Shaping an antibody Fv against a COX assembly mitochondrial protein

The starting design is an antibody Fv whose heavy and light chains both touch the target, a COX assembly mitochondrial protein from Saccharomycetales. Nothing here has been assayed; all structures and binding effects are model predictions.

Target: MAENNESRGKRLPMWVLGPKDDGEARKNLKDYAYSKCHEYVDAMATCSKAHGLAVFPACNEQRSKMVECLLFYQLDTKYLDHERDKVVQKKIQLALDKNKE

Starting design: VH: QVQLVQSGAEVKKPGSSVKVSCKASGGNIKKQVFSWVRQAPGQGLEWMGGIIAIAGLSNYAQKFQGRVTITADESSAYMELSSLRSEDTAVYYCATYEIRSRSNSLAYWGQGTLVTVSS VL: DIQMTQSPSTLSASVGDRVTITCRASQNVGNYLAWYQQKPGKAPNLLIYKSSPSSTGVPSRFSGSGSGTEFTLTISSLQPDDLATYYCQQNYGRQTFGQGTKVEVK

Backbone model:
Amino acid sequence: MAENNESRGKRLPMWVLGPKDDGEARKNLKDYAYSKCHEYVDAMATCSKAHGLAVFPACNEQRSKMVECLLFYQLDTKYLDHERDKVVQKKIQLALDKNKE
Amino acid sequence: QVQLVQSGAEVKKPGSSVKVSCKASGGNIKKQVFSWVRQAPGQGLEWMGGIIAIAGLSNYAQKFQGRVTITADESSAYMELSSLRSEDTAVYYCATYEIRSRSNSLAYWGQGTLVTVSS
Amino acid sequence: DIQMTQSPSTLSASVGDRVTITCRASQNVGNYLAWYQQKPGKAPNLLIYKSSPSSTGVPSRFSGSGSGTEFTLTISSLQPDDLATYYCQQNYGRQTFGQGTKVEVK
Repeated sequence: MAENNESRGKRLPMWVLGPKDDGEARKNLKDYAYSKCHEYVDAMATCSKAHGLAVFPACNEQRSKMVECLLFYQLDTKYLDHERDKVVQKKIQLALDKNKE
Repeated sequence: QVQLVQSGAEVKKPGSSVKVSCKASGGNIKKQVFSWVRQAPGQGLEWMGGIIAIAGLSNYAQKFQGRVTITADESSAYMELSSLRSEDTAVYYCATYEIRSRSNSLAYWGQGTLVTVSS
Repeated sequence: DIQMTQSPSTLSASVGDRVTITCRASQNVGNYLAWYQQKPGKAPNLLIYKSSPSSTGVPSRFSGSGSGTEFTLTISSLQPDDLATYYCQQNYGRQTFGQGTKVEVK
């Protein structure tokens, strides 16, 4: 029995994805990254409110930590490809549902 | 163990269309991801497109967009190429792998179908 | 589409020689790289999938390596049965083949 969605680097055919599908995967990844980096995003937002027009340079440390965290998730193709795989699965299921067998 | 048997050789005139079939046996065709790969005489392999058989989801290489249609039914996969020209003379292969393997690599190949386009 | 460039285009070697074929992708394809062998007059045959694991029944003298943009197929000791053309293929996106490497035995 294969594991559920865990495939250790295995993937559904990415060639079925169009530009809109890839955009969905990238949007989902952005949402994921902000979720994983929420402490740094909140720290930057708090610092920005406190310093107004002086946010840079006053919040440079908070910005660097936030950017580093967000880039970690968005530049590592592992996370994008995981979101792409989910979109392929969704696309397959939508096609099956449309046939209404 | 899947076996793929393709339809026979065809001779076509420029401007016409050809539809090559690929019958799958020894396995459930709906579990297969099919690709069509062609090879002009003395040339390399060229991927034309593919289909996820159970879902009917297909896509094509950019070069063939607008000229190729790939479909599947319960026993076979099909490739139709329209607006034929002499450069389309080639052996056309169907090839497949099981979608659950997630290997993305073409494990089973048909014998090939020669399509000759001549005046 | 992702371009695949093989080198060399033609290779001549003696029985027993170590043969290395390289394949370069125009962008990162991870390990989604396959190698195929095609003997004259025959359909291609899968040798290597996911850049390094061998397909069923493939002799141990065939090995694959690499990831990202650069990959190699190695035949550790060339045999007469290895006379063929070898193709790499990325299957990360819309599949593309390298132009092929024809291996000739001296």

Numbering runs sequentially along each chain, and binder residues are marked heavy or light. Target Trp15 lies against heavy Val33, Trp47 and Asn59 and light Arg94. Heavy Ile52, Ile54, Ala55 and Leu57 cover a helical stretch from target Lys91 to Leu96. Heavy CDR-H3 follows the target loop around Arg11, while light Tyr92 hydrogen-bonds to target Asp81 and Arg84. Each variant is built on, and compared with, the best design so far, called the incumbent.

Problem: Evaluate the effect of heavy A107D with light Q95Y on affinity.

Solution: Predicted affinity increases, and both substitutions are kept. Light Gln95 in CDR-L3 only grazes target Trp15, whereas tyrosine packs against it and adds a hydrogen bond. An aromatic ring with a polar tip plausibly suits the indole. Heavy 107 makes no steady contact either way, though its share of the gain cannot be separated.

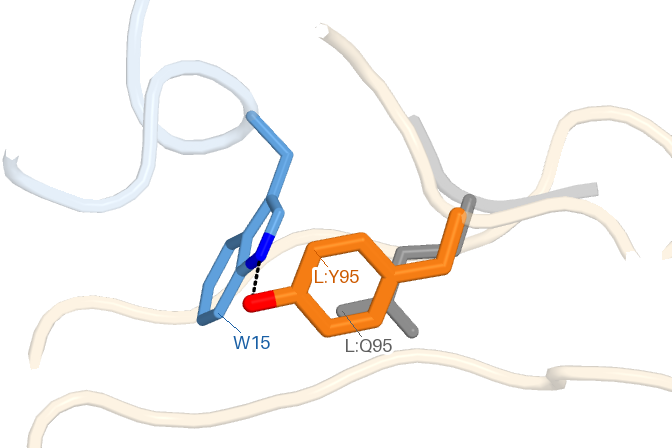
Light Q95Y beside target Trp15, with the old side chain gray, the new one orange and target residues blue. The close-ups each come from a single predicted structure, whose polar contacts are dashed; the text follows the consensus of the predictions, so the two can differ.

Problem: Summarise the binding consequence of heavy A55Y with light N91L.

Solution: Predicted binding is greatly reduced, and the incumbent stays. Heavy Ala55 in CDR-H2 rests on target Ile92, and light Asn91 brushes target Arg11. Tyrosine may crowd the helix, and leucine offers arginine no polar partner, but the variant has no reliable pose in which to check either idea.

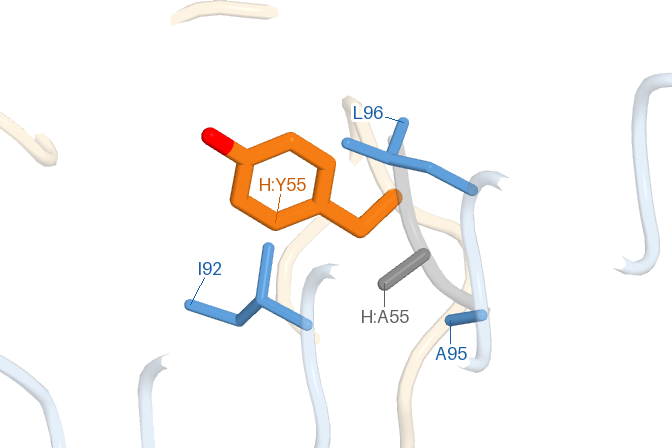
Heavy A55Y with target Ile92, Ala95 and Leu96.

Problem: Assess whether heavy A55I with heavy L57F damages binding.

Solution: It does; predicted binding suffers, so neither is kept. Heavy 55 gives up target Ile92 and merely skims Lys91 and Ala95. Heavy 57 leaves target Lys91 and Ile92 for Val16, Leu17 and Gly18. Despite new contacts elsewhere, heavy Val33 and Ile52 lose target Pro13, suggesting that the larger pair unseats CDR-H2.

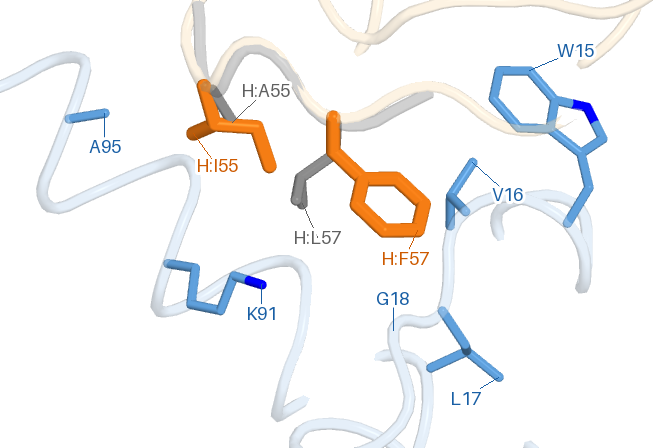
Heavy A55I and L57F near target Trp15 to Gly18, Lys91 and Ala95, with the old binder laid onto the new pose.

Problem: Does heavy N59Y with heavy N104F leave affinity intact?

Solution: No, predicted affinity drops sharply, and the pair is discarded. Heavy Asn59 and Asn104 hydrogen-bond to the target backbone at Trp15 and Arg11, respectively. Replacing both amides with rings probably costs those bonds and adds awkward bulk, although the model cannot place this variant with confidence.

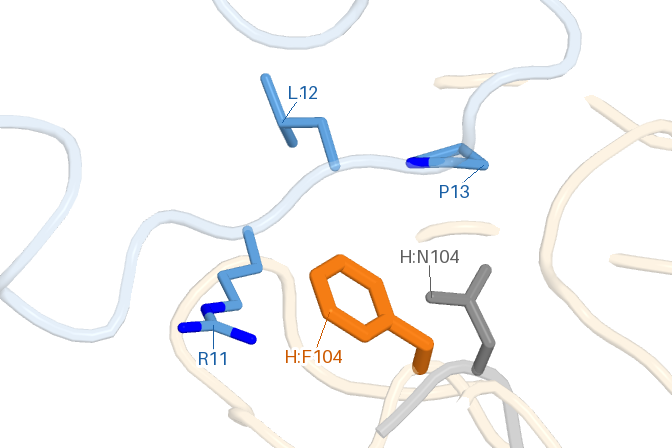
Heavy N104F with target Arg11, Leu12 and Pro13.

Problem: Is the effect of heavy G50N with light N91F and G93D positive, negative or null?

Solution: Strongly negative, by prediction, so the incumbent stands. Both glycines lie at the edge of target Trp15, and light Asn91 at the edge of target Arg11. All three substitutions add volume where room may be scarce. Without a dependable pose, none can be singled out.

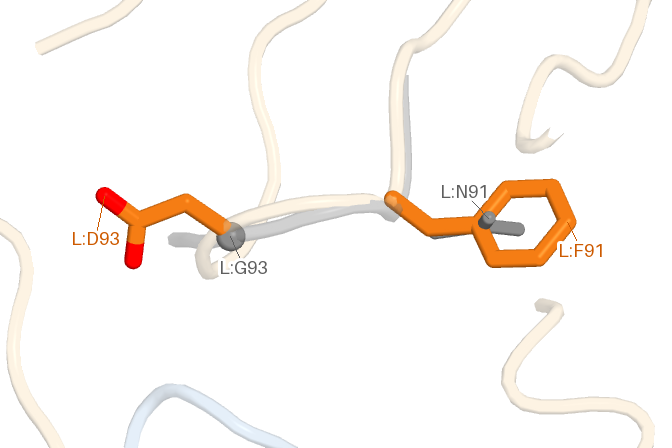
Light G93D and N91F laid onto the earlier design's pose, with no target residue close enough to draw.

Problem: True or false: with heavy G50L and N104W, the binder no longer binds as well as the incumbent.

Solution: True, it is predicted to bind far less well and is dropped. No trustworthy pose emerges. Heavy Gly50 again gains a side chain beside target Trp15, and a ring again replaces heavy Asn104, which bonds to the target Arg11 backbone. Crowding is plausible at either site.

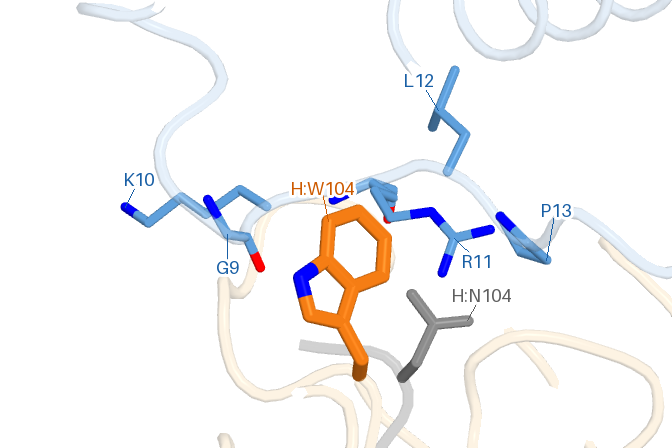
Heavy N104W laid onto the earlier design's pose, beside target Gly9 to Pro13.

Problem: Evaluate the effect of heavy S58T with light Y92R on affinity.

Solution: Predicted affinity decreases, and the incumbent remains. Heavy 58 hardly touches target Trp15 in either form. Light Tyr92 packs on target Arg11 and Asp81 and hydrogen-bonds to Asp81 and Arg84. Arginine reaches target Thr77 and forms a salt bridge with Asp81, but also brings positive charge near Arg84. Repulsion and lost ring packing may outweigh the bridge.

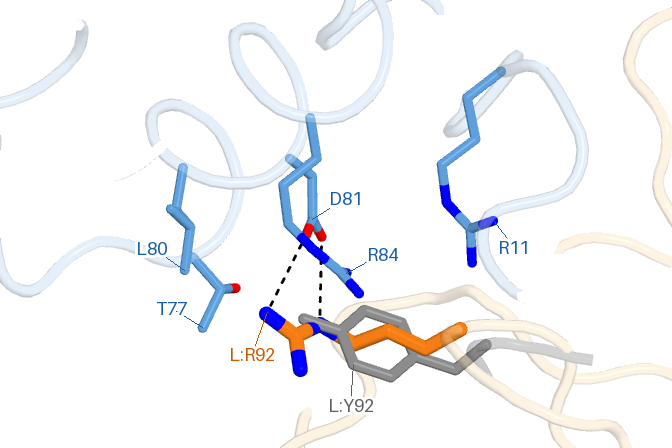
Light Y92R among target Arg11, Thr77, Leu80, Asp81 and Arg84.

Problem: Summarise the binding consequence of heavy I99L with light G30S.

Solution: Predicted binding is enhanced, making this variant the incumbent. Heavy Ile99 in CDR-H3 packs on target Leu12, while leucine reaches Pro13 as well. Branching farther from the backbone may fit this nonpolar patch better. Light 30 in CDR-L1 has no steady contact before or after, but could still contribute.

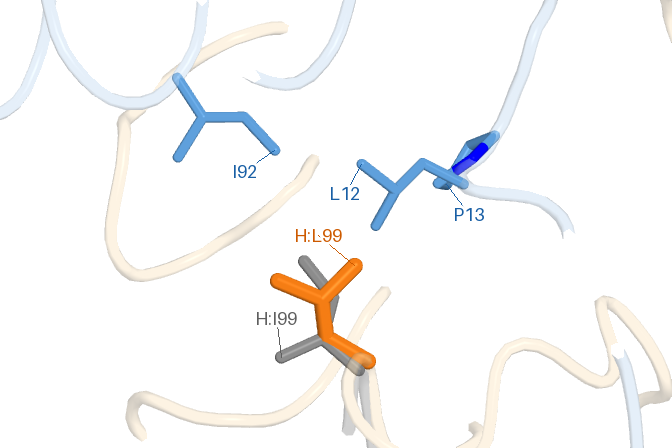
Heavy I99L with target Leu12, Pro13 and Ile92.

Problem: Assess whether heavy N104S with heavy S105T damages binding.

Solution: It does; binding is predicted to suffer, and the variant is set aside. Heavy Ser104 keeps the bond to the target Arg11 backbone, and heavy 105 stays out of steady contact. Elsewhere, heavy Ala55 loses target Ile92 and heavy Leu99 loses target Leu12, while other contacts form. These exchanges do not clearly explain the decline.

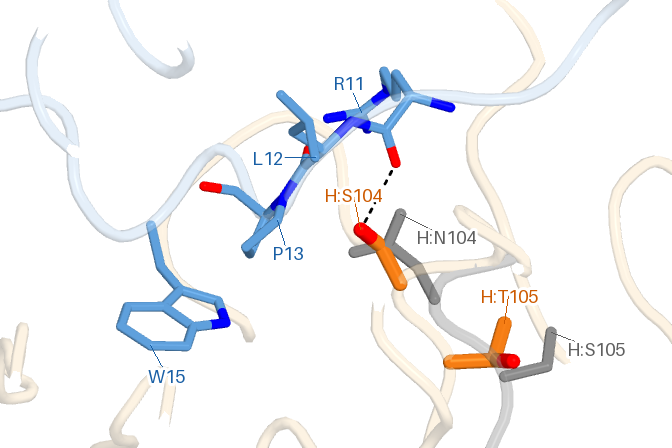
Heavy N104S and S105T near target Arg11, Leu12, Pro13 and Trp15.

Problem: Does heavy N104S with light S52L and N91Q leave affinity intact?

Solution: No, predicted affinity actually increases, and all three enter the incumbent. Heavy 104 gives up its bond to target Arg11, light 52 still lacks steady contact, and light Gln91 grazes target Met14 as well as Arg11. The pose shifts: heavy Ile52 trades target Val16 for Trp15, and heavy Ala55 leaves target Ile92 to pack on Leu96 and bond through its backbone to Asn99. This reseating may explain the gain. Heavy N104S has now appeared in both a loss and a gain, so its context seems to matter.

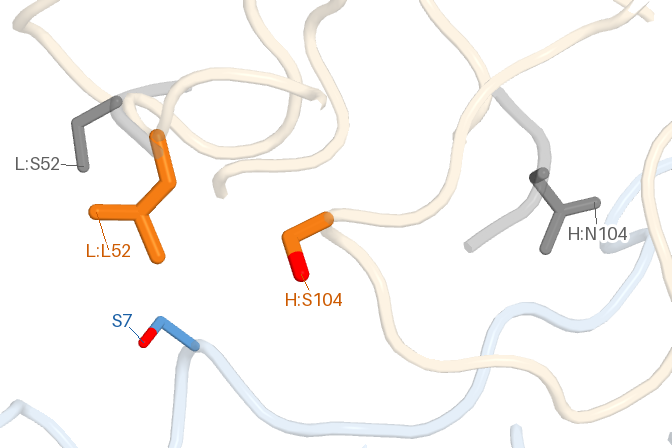
Heavy N104S and light S52L with target Ser7, the old binder laid onto the new pose.

Problem: Is the effect of light S30N with light N31R positive, negative or null?

Solution: Negative in the model, so neither is adopted. In the shifted pose, light Ser30 hydrogen-bonds to target Asp81. Asparagine keeps that bond and adds target Thr77, while light 31, as arginine, loses its faint touch on Asp81. Light Tyr32 gains a bond to target Asp81 but leaves Met14, and heavy Leu99 leaves target Pro13. Extra hydrogen bonds apparently fail to repay lost packing.

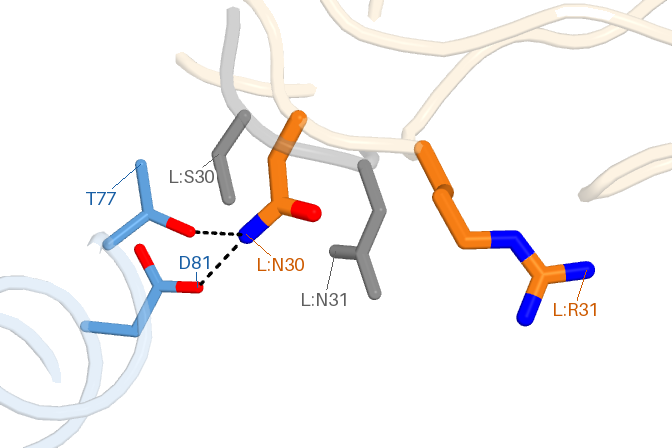
Light S30N and N31R with target Thr77 and Asp81.

Problem: True or false: with heavy A55L and light Q91W and Y92D, the binder no longer binds as well as the incumbent.

Solution: True, predicted binding is much weaker, and the incumbent holds. Leucine enlarges heavy 55 against target Leu96, tryptophan enlarges light 91 near target Arg11 and Met14, and aspartate removes the light Tyr92 ring from target Arg84. Any of these could be responsible, and no credible pose is available to decide.

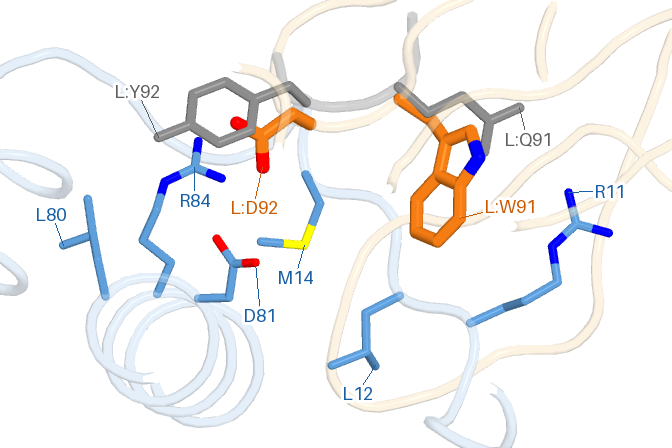
Light Y92D and Q91W laid onto the earlier design's pose, near target Arg11, Met14, Asp81 and Arg84.

Problem: Evaluate the effect of heavy Y97Q with light G93L on affinity.

Solution: Computed affinity decreases, and both are rejected. Heavy Tyr97 packs on target Arg11, a contact glutamine does not hold. The backbone bonds from heavy Arg100 and Ser101 to that arginine also disappear, so the ring may help position it. Light Leu93 adds only a glancing touch on target Arg84.

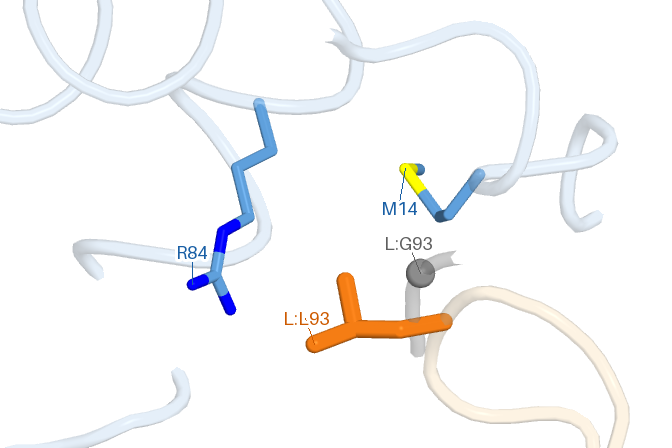
Light G93L with target Met14 and Arg84.

Problem: Summarise the binding consequence of heavy S103G with light Y32W.

Solution: Predicted binding is reduced, leaving the incumbent in place. Heavy Ser103 hydrogen-bonds to the target Gly9 backbone through both its hydroxyl and its main chain; glycine only brushes the area. Light Trp32 preserves the packing on target Met14 and Asp81 and adds a bond to Asp81. A looser CDR-H3 is therefore the likelier cause.

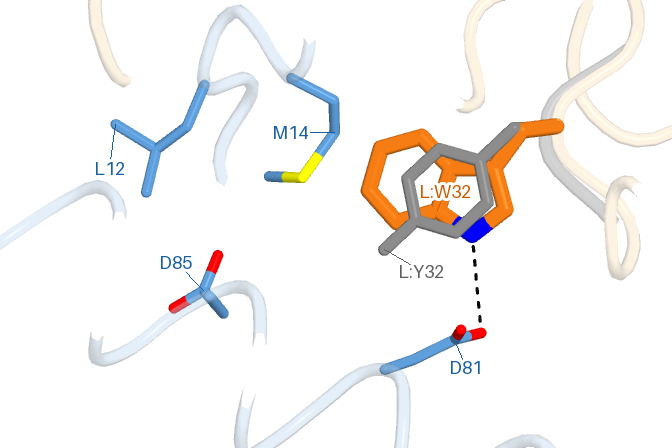
Light Y32W among target Leu12, Met14, Asp81 and Asp85.

Problem: Assess whether heavy Y97T with light L52R and Y95L damages binding.

Solution: It does; modelled binding suffers, and none is retained. Threonine at heavy 97, like glutamine, loses target Arg11, and the heavy Arg100 backbone bond goes too. Light Leu95 still packs on target Trp15, though without a ring, and light 52 has no steady contact. The repeated loss at target Arg11 hints that heavy Tyr97 matters.

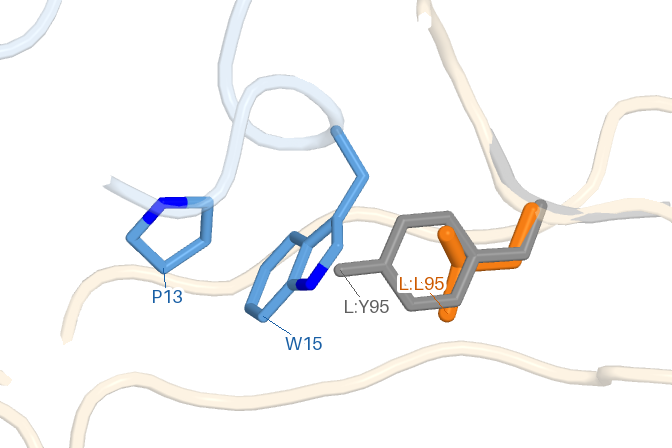
Light Y95L with target Pro13 and Trp15.

Problem: Does heavy L57A with light Y32Q leave affinity intact?

Solution: No, predicted affinity falls steeply, and the incumbent is unchanged. Heavy Leu57 spans target Val16, Lys91 and Ile92, whereas alanine just grazes Trp15. Light 32 exchanges packing on target Met14 and Asp81 for a hydrogen bond to Arg11. That arginine loses heavy Tyr97 and Arg100 and ends up near the positive light Lys50. Stripping two packing side chains probably loosens the whole fit.

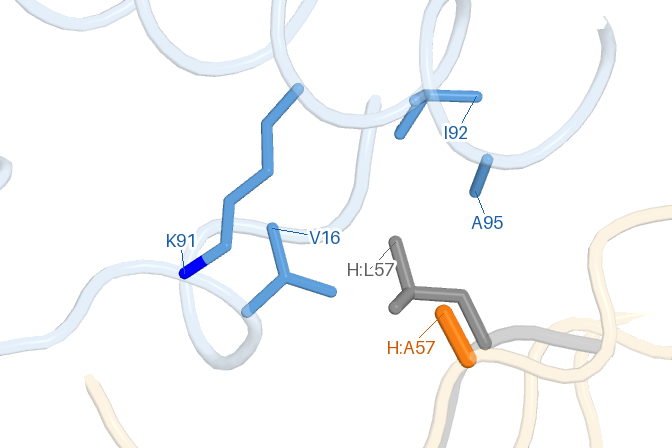
Heavy L57A with target Val16, Lys91, Ile92 and Ala95.

Problem: Is the effect of light Y92W with light R94K positive, negative or null?

Solution: The prediction is negative, so the pair is not kept. Light Trp92 extends its packing from target Arg84 to Leu80 and Asp81, and light Lys94 sits more firmly on target Trp15. However, heavy Ile52 loses target Trp15, heavy Leu99 loses target Pro13, and light Ser30 loses target Asp81. The local gains seem to come at the neighbours' expense.

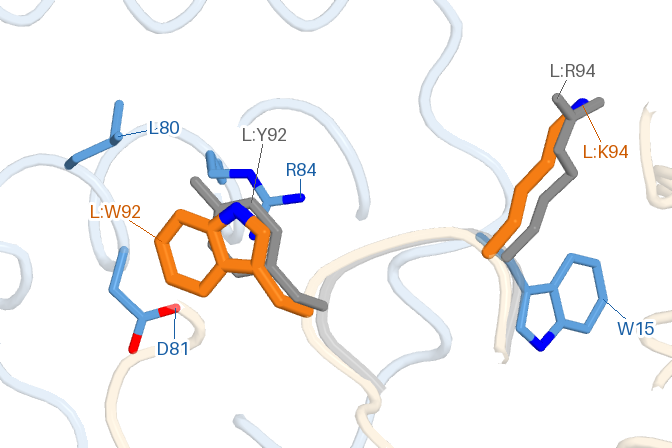
Light Y92W and R94K with target Trp15, Leu80, Asp81 and Arg84.

The best design carries heavy I99L, N104S and A107D with light G30S, S52L, N91Q and Q95Y. Its modelled interface is confident, and its predicted binding is far better than the starting design's.

Final design: VH: QVQLVQSGAEVKKPGSSVKVSCKASGGNIKKQVFSWVRQAPGQGLEWMGGIIAIAGLSNYAQKFQGRVTITADESSAYMELSSLRSEDTAVYYCATYELRSRSSSLDYWGQGTLVTVSS VL: DIQMTQSPSTLSASVGDRVTITCRASQNVSNYLAWYQQKPGKAPNLLIYKSLPSSTGVPSRFSGSGSGTEFTLTISSLQPDDLATYYCQQQYGRYTFGQGTKVEVK

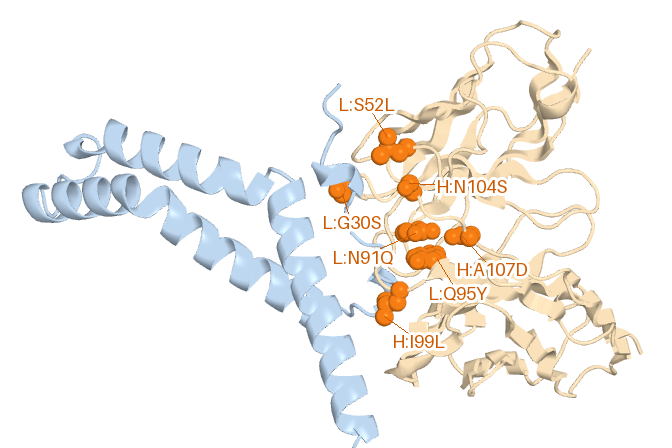
The whole final complex, with the target pale blue, the binder pale orange and side chains that differ from the start as orange spheres.

The predictions favor enclosing target Trp15 with heavy Val33, Trp47, Ile52 and Asn59 and an aromatic at light 95. They favor leucine at heavy 99 against target Pro13 and, along the helix, a small heavy Ala55 between aliphatic Ile54 and Leu57. Target Arg11 is held by heavy Tyr97 and light Tyr49, by CDR-H3 backbone bonds, and by heavy Asp107, which forms a salt bridge in the final pose. Serines at heavy 103 and light 30 supply hydrogen bonds to target Gly9 and Asp81, while tyrosines at light 32 and 92 cover target Met14, Asp81 and Arg84.

With the caution that these substitutions come in groups, the predictions disfavor enlarging heavy 50, heavy 55 or light 93, putting rings at heavy 104 or bulky hydrophobes at light 91, and placing charge at light 92. They also disfavor trading established packing for an extra hydrogen bond.